Student: The target is a YdhG-like domain-containing protein from Agromyces.

Target sequence: MNAKPTTVDEYLATFDGEAAERLAAVRATIREVLPYGEEKLRYDIPAISIRGRYWLHFAGWKQHIGLYPVPHTEGELEERIAPWRAAKDTVNLPYSKPLPLDLVRDIARLALELHGGDA

Starting nanobody sequence: QLQLQESGPGLVKPSETLSLTCTVSGGSVTAGDRRWGWIRQPPGKGLEWIGHILVGEFTIYNPSLENRVTISVDTSKNQFSLKLSSVTAADTAVYYCARVLHLGGYNLWFDVRGQGTLVTVSS

In silico complex, binder last:
């Protein structure tokens, strides 16, 4: 059946192979940082809320996983993010490279600091 | 009856910027899921997704083109646009604007699209 997914679980279930494994890992990593954030599809892609105010989106594509949005920051974290930046506030994690889950975790922490009132 | 129509020059010189506009009628660019995008078909080849904009949120581009592509929206004119810089003969294609749906997996579907416009990159 090719019905459009309506939940993040259904969305992830439409993938197989490496994309499915990486999407599950990215989702789990973001949820570790945001265990109480609402999780749903926004614009047909997975999103997890940050204290009800901000949504970190992630999606699987043919050759990469995308994260949206990832704001510009400064210092050592920005130096780590920069090789993965694509468009203005977009990060692409290509399947051709090892999945940088520590970076995904720190991006989720950055978003929490910026939008949770702790930054 | 949502309708999309591409407009712009059909001939672009190498190294210049290809610029197209999509006019939306019978609906608003800000209505519904607000996902609007561009695809193209080079001669004798399959469809290639260029990118799409989630109006008011962010834009997602094909990584092979992202260094050269900008998609934007003008809500006052009910239009969205494509700019593709530094074109070469490889960018010759029929370009379509479309409403974008994400149908599970990593595949996109374009449920309403324009007639398409041929853009030739030539001296």
């Amino acid at each position: 059946m090719n019905a459009k997914p309506t939940t993040v679980d259904e969305y992830l279930a439409t993938f197989d192979g490496e994309a499915a494994e990486r999407l599950a890992a990215v989702r789990a990593t973001i949820r570790e940082v945001l265990p109480y954030g609402e999780e749903k599809l926004r614009y047909d892609i997975p999103a997890i809320s940050i204290r009800g105010r901000y949504w970190l989106h992630f999606a699987g594509w043919k050759q990469h996983i995308g994260l949206y949005p990832v704001p510009h920051t400064e210092g050592e974290l920005e130096e780590r993010i920069a090789p993965w930046r694509a468009a203005k506030d977009t990060v692409n994690l290509p399947y051709s490279k090892p999945l940088p889950l520590d970076l995904v975790r720190d991006i989720a922490r950055l978003a929490l600091e910026l939008h949770g009132g702790d930054a | 009856q949502l309708q999309l129509q591409e407009s712009g020059p059909g001939l672009v010189k190498p190294s210049e910027t290809l610029s197209l506009t999509c006019t939306v009628s019978g609906g608003s660019v800000t209505a519904g899921d607000r996902r609007w995008g561009w695809i193209r078909q080079p001669p004798g080849k399959g469809l290639e997704w260029i990118g799409h904009i989630l109006v008011g949120e962010f834009t997602i581009y094909n990584p092979s083109l992202e260094n050269r592509v900008t998609i934007s929206v003008d809500t006052s004119k009910n239009q969205f646009s494509l700019k593709l810089s530094s074109v070469t003969a490889a960018d010759t294609a029929v370009y379509y604007c479309a409403r974008v749906l994400h149908l599970g997996g990593y595949n996109l579907w374009f449920d309403v699209r324009g007639q398409g416009t041929l853009v030739t990159v030539s001296s």

Tutor: Every structure and effect described here comes from a computed prediction, with nothing measured.

Student: Numbering each chain sequentially, the first step is I60W in the binder's CDR2. What happens?

Tutor: It is expected to hurt badly. I60 rests against the target's W61 and Y68, and with tryptophan there the binder cannot be placed with confidence. The large ring may not fit where a compact, branched side chain does.

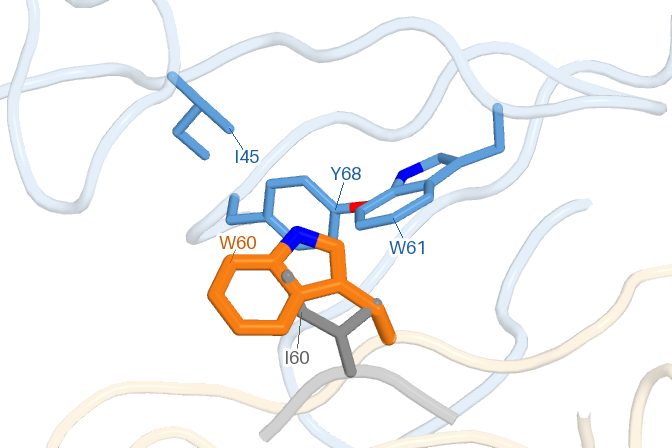
I60W beside target I45, W61 and Y68, with the old side chain gray, the new one orange and target residues blue. In every panel, a dashed line is a polar contact in that particular model; the text follows the consensus of the predictions, so the two can differ.

Student: What about F58Y together with Y61N, both in CDR2?

Tutor: This pair is also expected to hurt a great deal. In the starting design, F58 lies against target I45, H57 and Y68, while binder Y61 meets target A87. One substitution adds a hydroxyl and the other trades a ring for a small amide. The variant has no reliable pose, and neither change can be blamed alone.

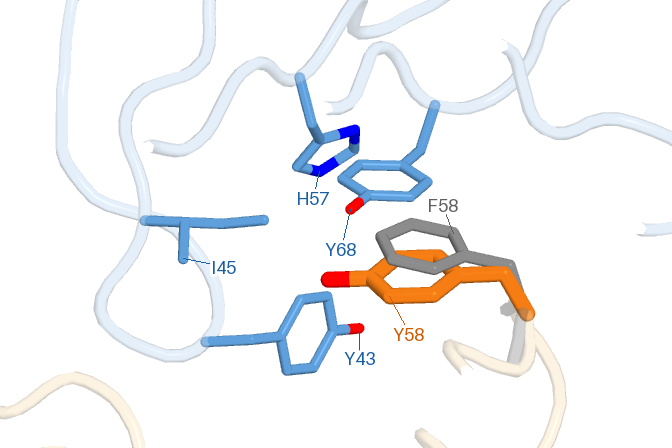
F58Y laid onto the earlier design's pose, with target Y43, I45, H57 and Y68.

Student: And L54W in CDR2 with G105W in CDR3?

Tutor: Together they are expected to hurt. L54 normally touches target Y43, and the backbone of G105 hydrogen bonds to target T14. Either tryptophan could crowd its site, but the pose is too uncertain to tell.

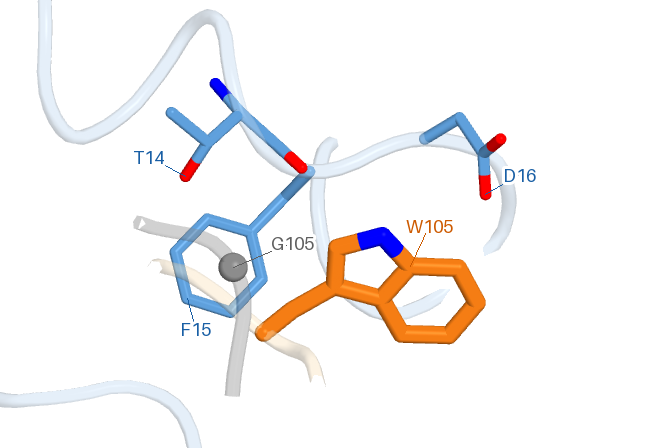
G105W with target T14, F15 and D16.

Student: How does G105F do by itself?

Tutor: It is expected to hurt, so the starting design stays ahead. Again the placement is unreliable, leaving the fate of the bond to target T14 unknown. The loop may need glycine's small size or backbone freedom here.

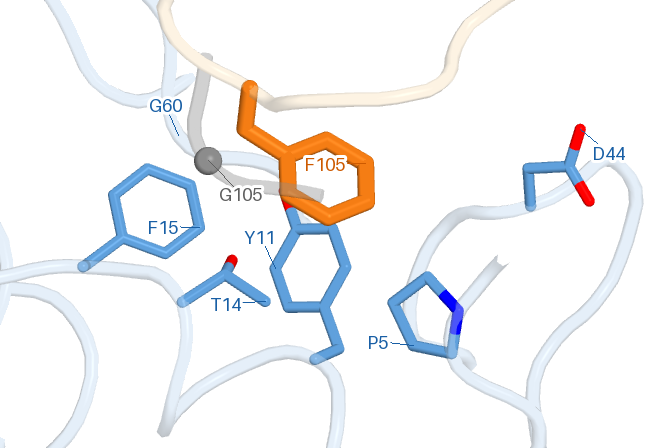
G105F among target residues including P5, T14 and F15.

Student: Next door in CDR3, what does Y106G do?

Tutor: It is expected to help greatly, and this becomes the best design so far. The tyrosine lay against target F15, W61 and K62, whereas glycine only grazes F15, G60 and W61. Meanwhile binder H102 gains a hydrogen bond to the backbone of target Y43. Removing the ring perhaps lets CDR3 settle better, which would mean that a side chain can make contacts and still be in the way.

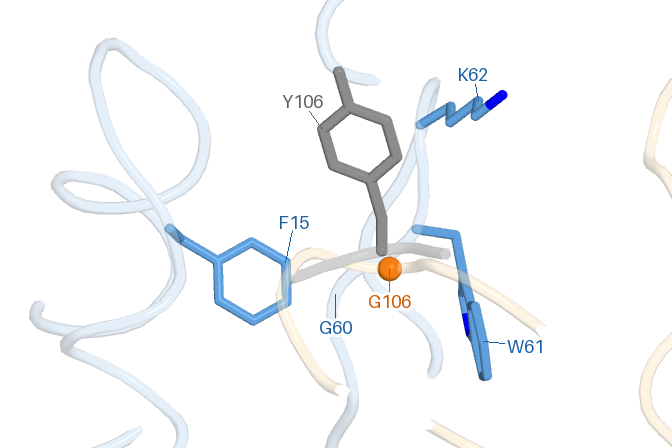
Y106G with target F15, G60, W61 and K62.

Student: With Y106G carried forward, what about G105W?

Tutor: That is expected to hurt severely. Where glycine offered a backbone hydrogen bond to target T14, tryptophan yields no trustworthy pose. Shrinking the neighbor apparently does not make this position tolerant of bulk.

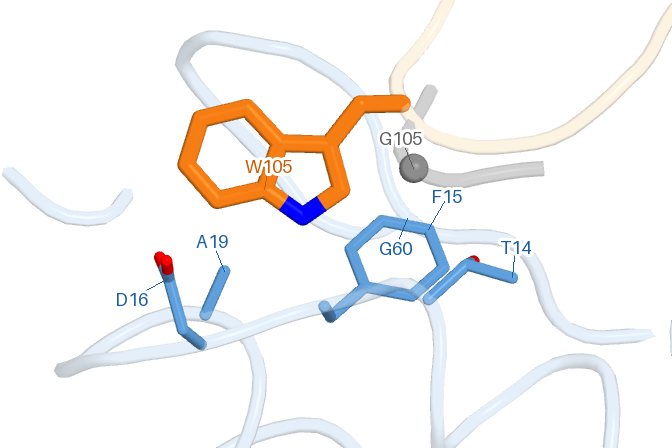
G105W with target T14, F15, D16, A19 and G60.

Student: Over in CDR1, how does R34Y fare?

Tutor: It is expected to hurt. R34 both hydrogen bonds to target Y43 and leans on it, while the new tyrosine hardly reaches it. Binder R35 also loses its salt bridge to target D44, and binder E57 its hydrogen bond to Y43. New contacts, including binder D33 on Y43 and framework W49 on target W61, seem not to compensate.

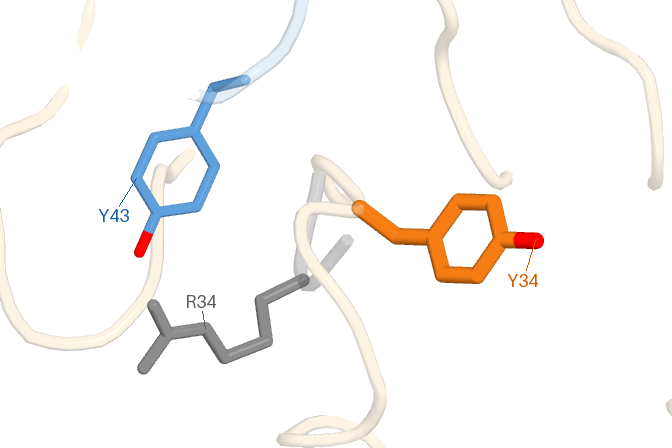
R34Y beside target Y43.

Student: And R34W at the same position?

Tutor: Tryptophan is expected to hurt as well, so R34 stays. It only brushes target Y43, and the same salt bridge and hydrogen bond disappear nearby. Arginine's long, flexible chain and polar tip probably reach Y43 in a way neither aromatic residue can.

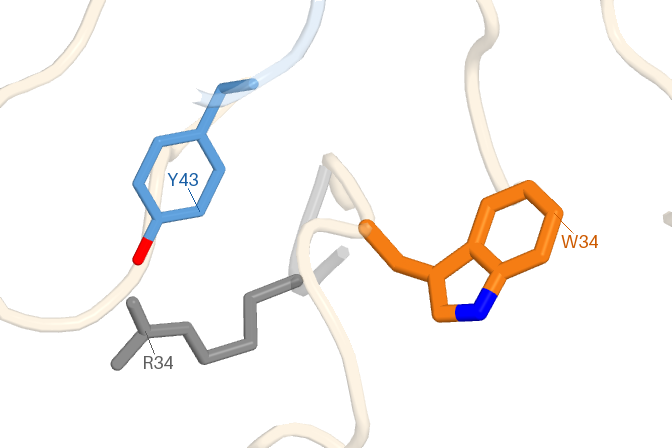
R34W beside target Y43.

Student: What does L54A do in CDR2?

Tutor: This one is expected to help, and it joins Y106G in the best design so far. Alanine still touches target Y43, binder D33 and F58 now meet that ring too, and binder H52 reaches target W61. A smaller side chain may let its neighbors close around Y43.

Some polar links go: binder R35 to target D44, and the hydrogen bonds from binder E57 and E66 to target Y43 and N92, respectively. The first two also vanish in the R34 variants, so their loss alone is unlikely to explain those results.

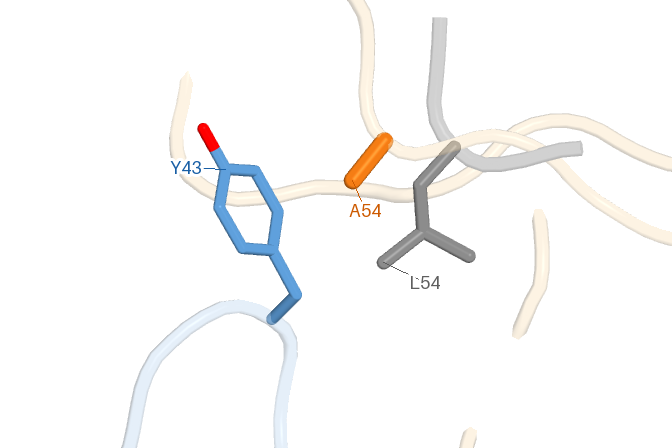
L54A beside target Y43.

Student: Staying in CDR2, what about Y61V?

Tutor: It is expected to hurt. Valine sits against target A87 just as tyrosine does, so the contacts do not explain the difference. The binder keeps Y61.

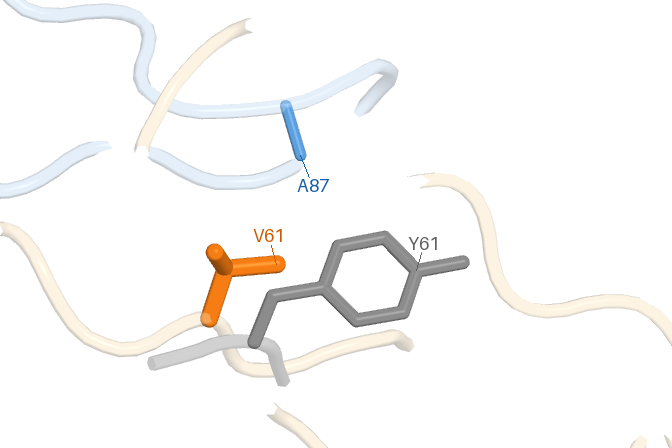
Y61V beside target A87.

Student: Back in CDR3, how does G105L compare?

Tutor: Leucine is expected to hurt a lot, even though it keeps the backbone hydrogen bond to target T14 and adds packing against that residue. The contacts give no reason for this. Since phenylalanine and tryptophan also fare poorly, the loop may depend on a backbone shape that glycine adopts most easily.

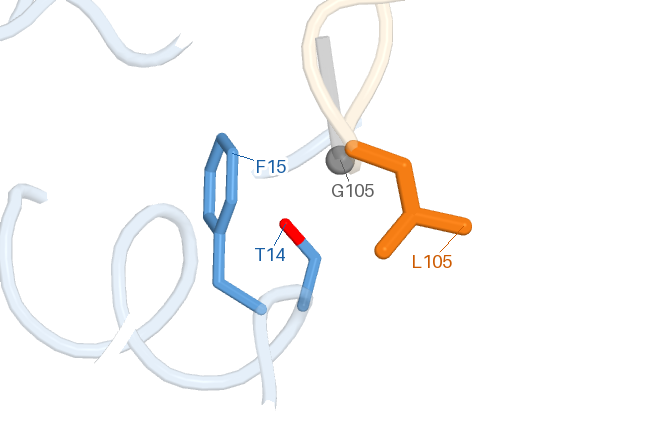
G105L with target T14 and F15.

Student: The next step pairs R35Y in CDR1 with N107S in CDR3. What is the effect?

Tutor: The pair is expected to help, and both are carried forward. Y35 preserves the arginine's packing on target Y43 and its hydrogen bond to that residue's backbone. N107 only skimmed target M1, and serine makes no lasting contact. Binder H52 also leaves target W61.

With the salt bridge to target D44 already gone, a neutral ring may suit position 35 better than a positive charge. Neither substitution appears alone, though, so the credit cannot be divided.

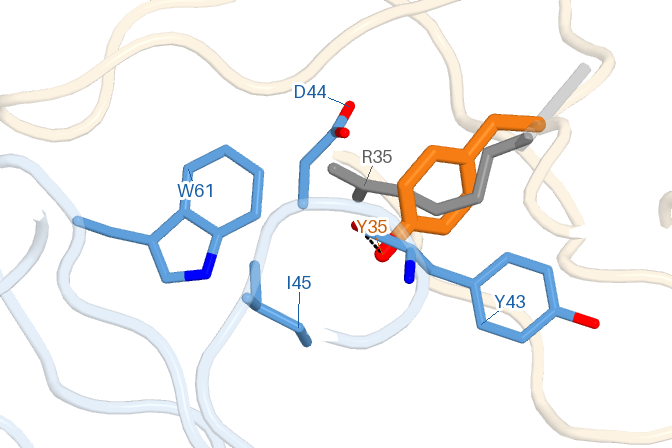
R35Y with target Y43, D44, I45 and W61.

Student: What happens with L108Y in CDR3?

Tutor: It is expected to hurt heavily. Both leucine and tyrosine lie against target W61, so the contacts leave the cause open. Possibly the longer, rigid ring and its hydroxyl fit that surface less well.

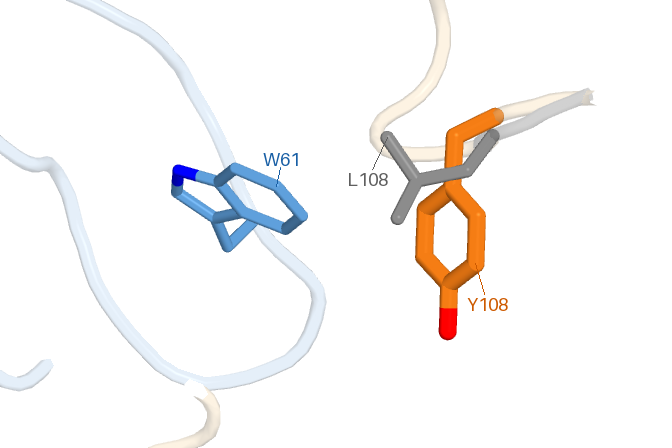
L108Y beside target W61.

Student: And the neighboring substitution, W109Y?

Tutor: It is expected to make little difference, and the best design so far keeps W109. Tryptophan rests on target M1, while tyrosine scarcely meets it. That suggests this contact at the target's N-terminus contributes little.

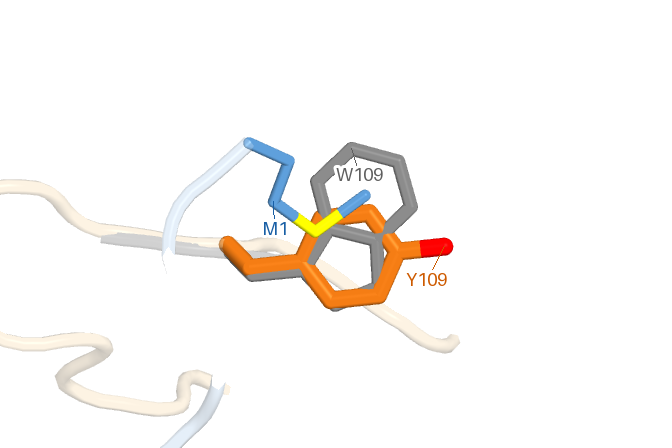
W109Y beside target M1.

Student: How about F58L in CDR2?

Tutor: That substitution is expected to hurt sharply. Phenylalanine spans target Y43, I45, H57 and Y68, and leucine keeps the others but loses I45. Elsewhere, binder L101 comes away from target K4, while framework P63 meets target H64. The broad, flat ring probably fills this patch in a way that a smaller hydrophobic side chain cannot.

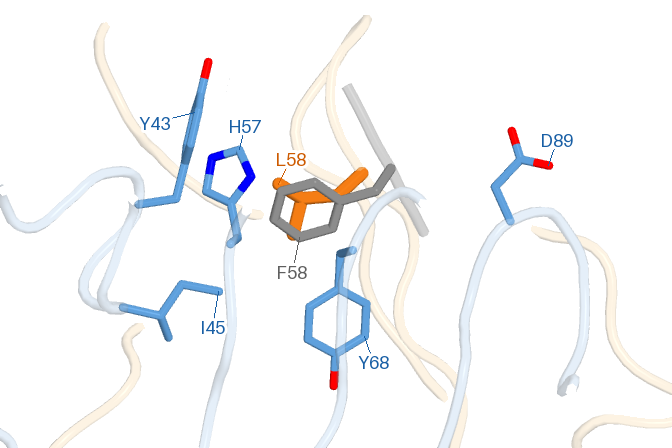
F58L with target Y43, I45, H57, Y68 and D89.

Student: What does G104Q do in CDR3?

Tutor: It is expected to hurt. Glycine lightly touches target P5 and T14, and glutamine makes fuller contact with T14. However, binder L101 loses its contact with target K4, and binder R34 ends up near that lysine, bringing positive charges together. The added side chain may shift the loops unfavorably.

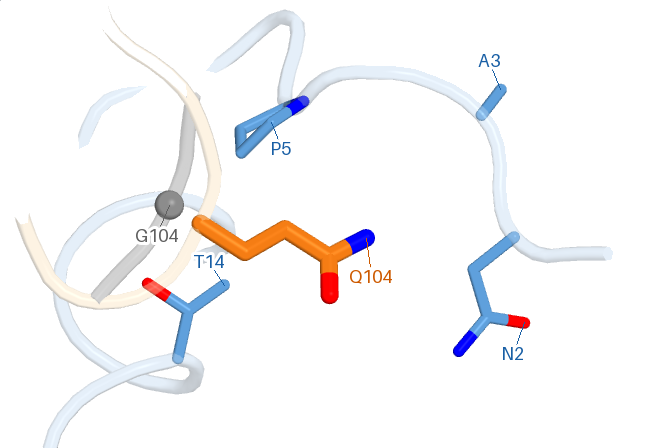
G104Q with target N2, A3, P5 and T14.

Student: Which design is best overall?

Tutor: The one carrying R35Y, L54A, Y106G and N107S. It ranks far above the start, and its interface is predicted with confidence.

Its sequence: QLQLQESGPGLVKPSETLSLTCTVSGGSVTAGDRYWGWIRQPPGKGLEWIGHIAVGEFTIYNPSLENRVTISVDTSKNQFSLKLSSVTAADTAVYYCARVLHLGGGSLWFDVRGQGTLVTVSS

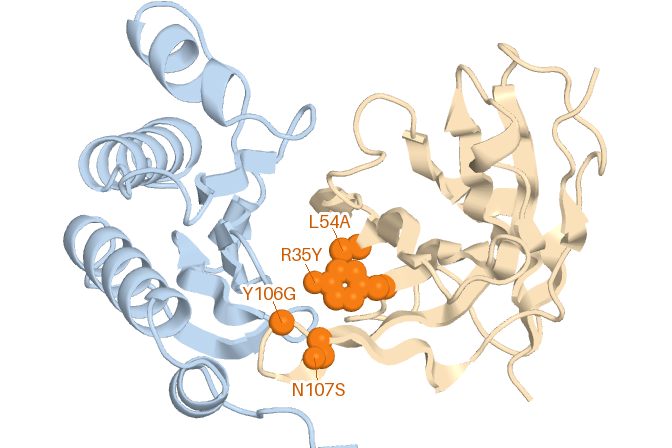
The whole final complex, with the target pale blue, the binder pale orange and the side chains that differ from the start as orange spheres.

Student: So what does this target want from a binder?

Tutor: The predictions favor a close fit around the target's aromatic residues Y43, W61 and Y68. On the binder, that means phenylalanine at 58, reaching target I45 as well, and branched aliphatic side chains at 60 and 108 against target W61. Around target Y43, they favor arginine at 34 and a small alanine at 54, with tyrosine at 35 supported only alongside serine at 107. Tyrosine is preferred to valine at binder position 61. Binder E57 forms a salt bridge with target R42, and the backbone of binder H102 hydrogen bonds to target D44, although no substitution tests either.

In CDR3, the predictions favor glycines at 104, 105 and 106, with the backbone of 105 bonded to target T14. They argue against bulk in that stretch, tryptophan at 60, tyrosine at 108 and aromatic replacements for R34.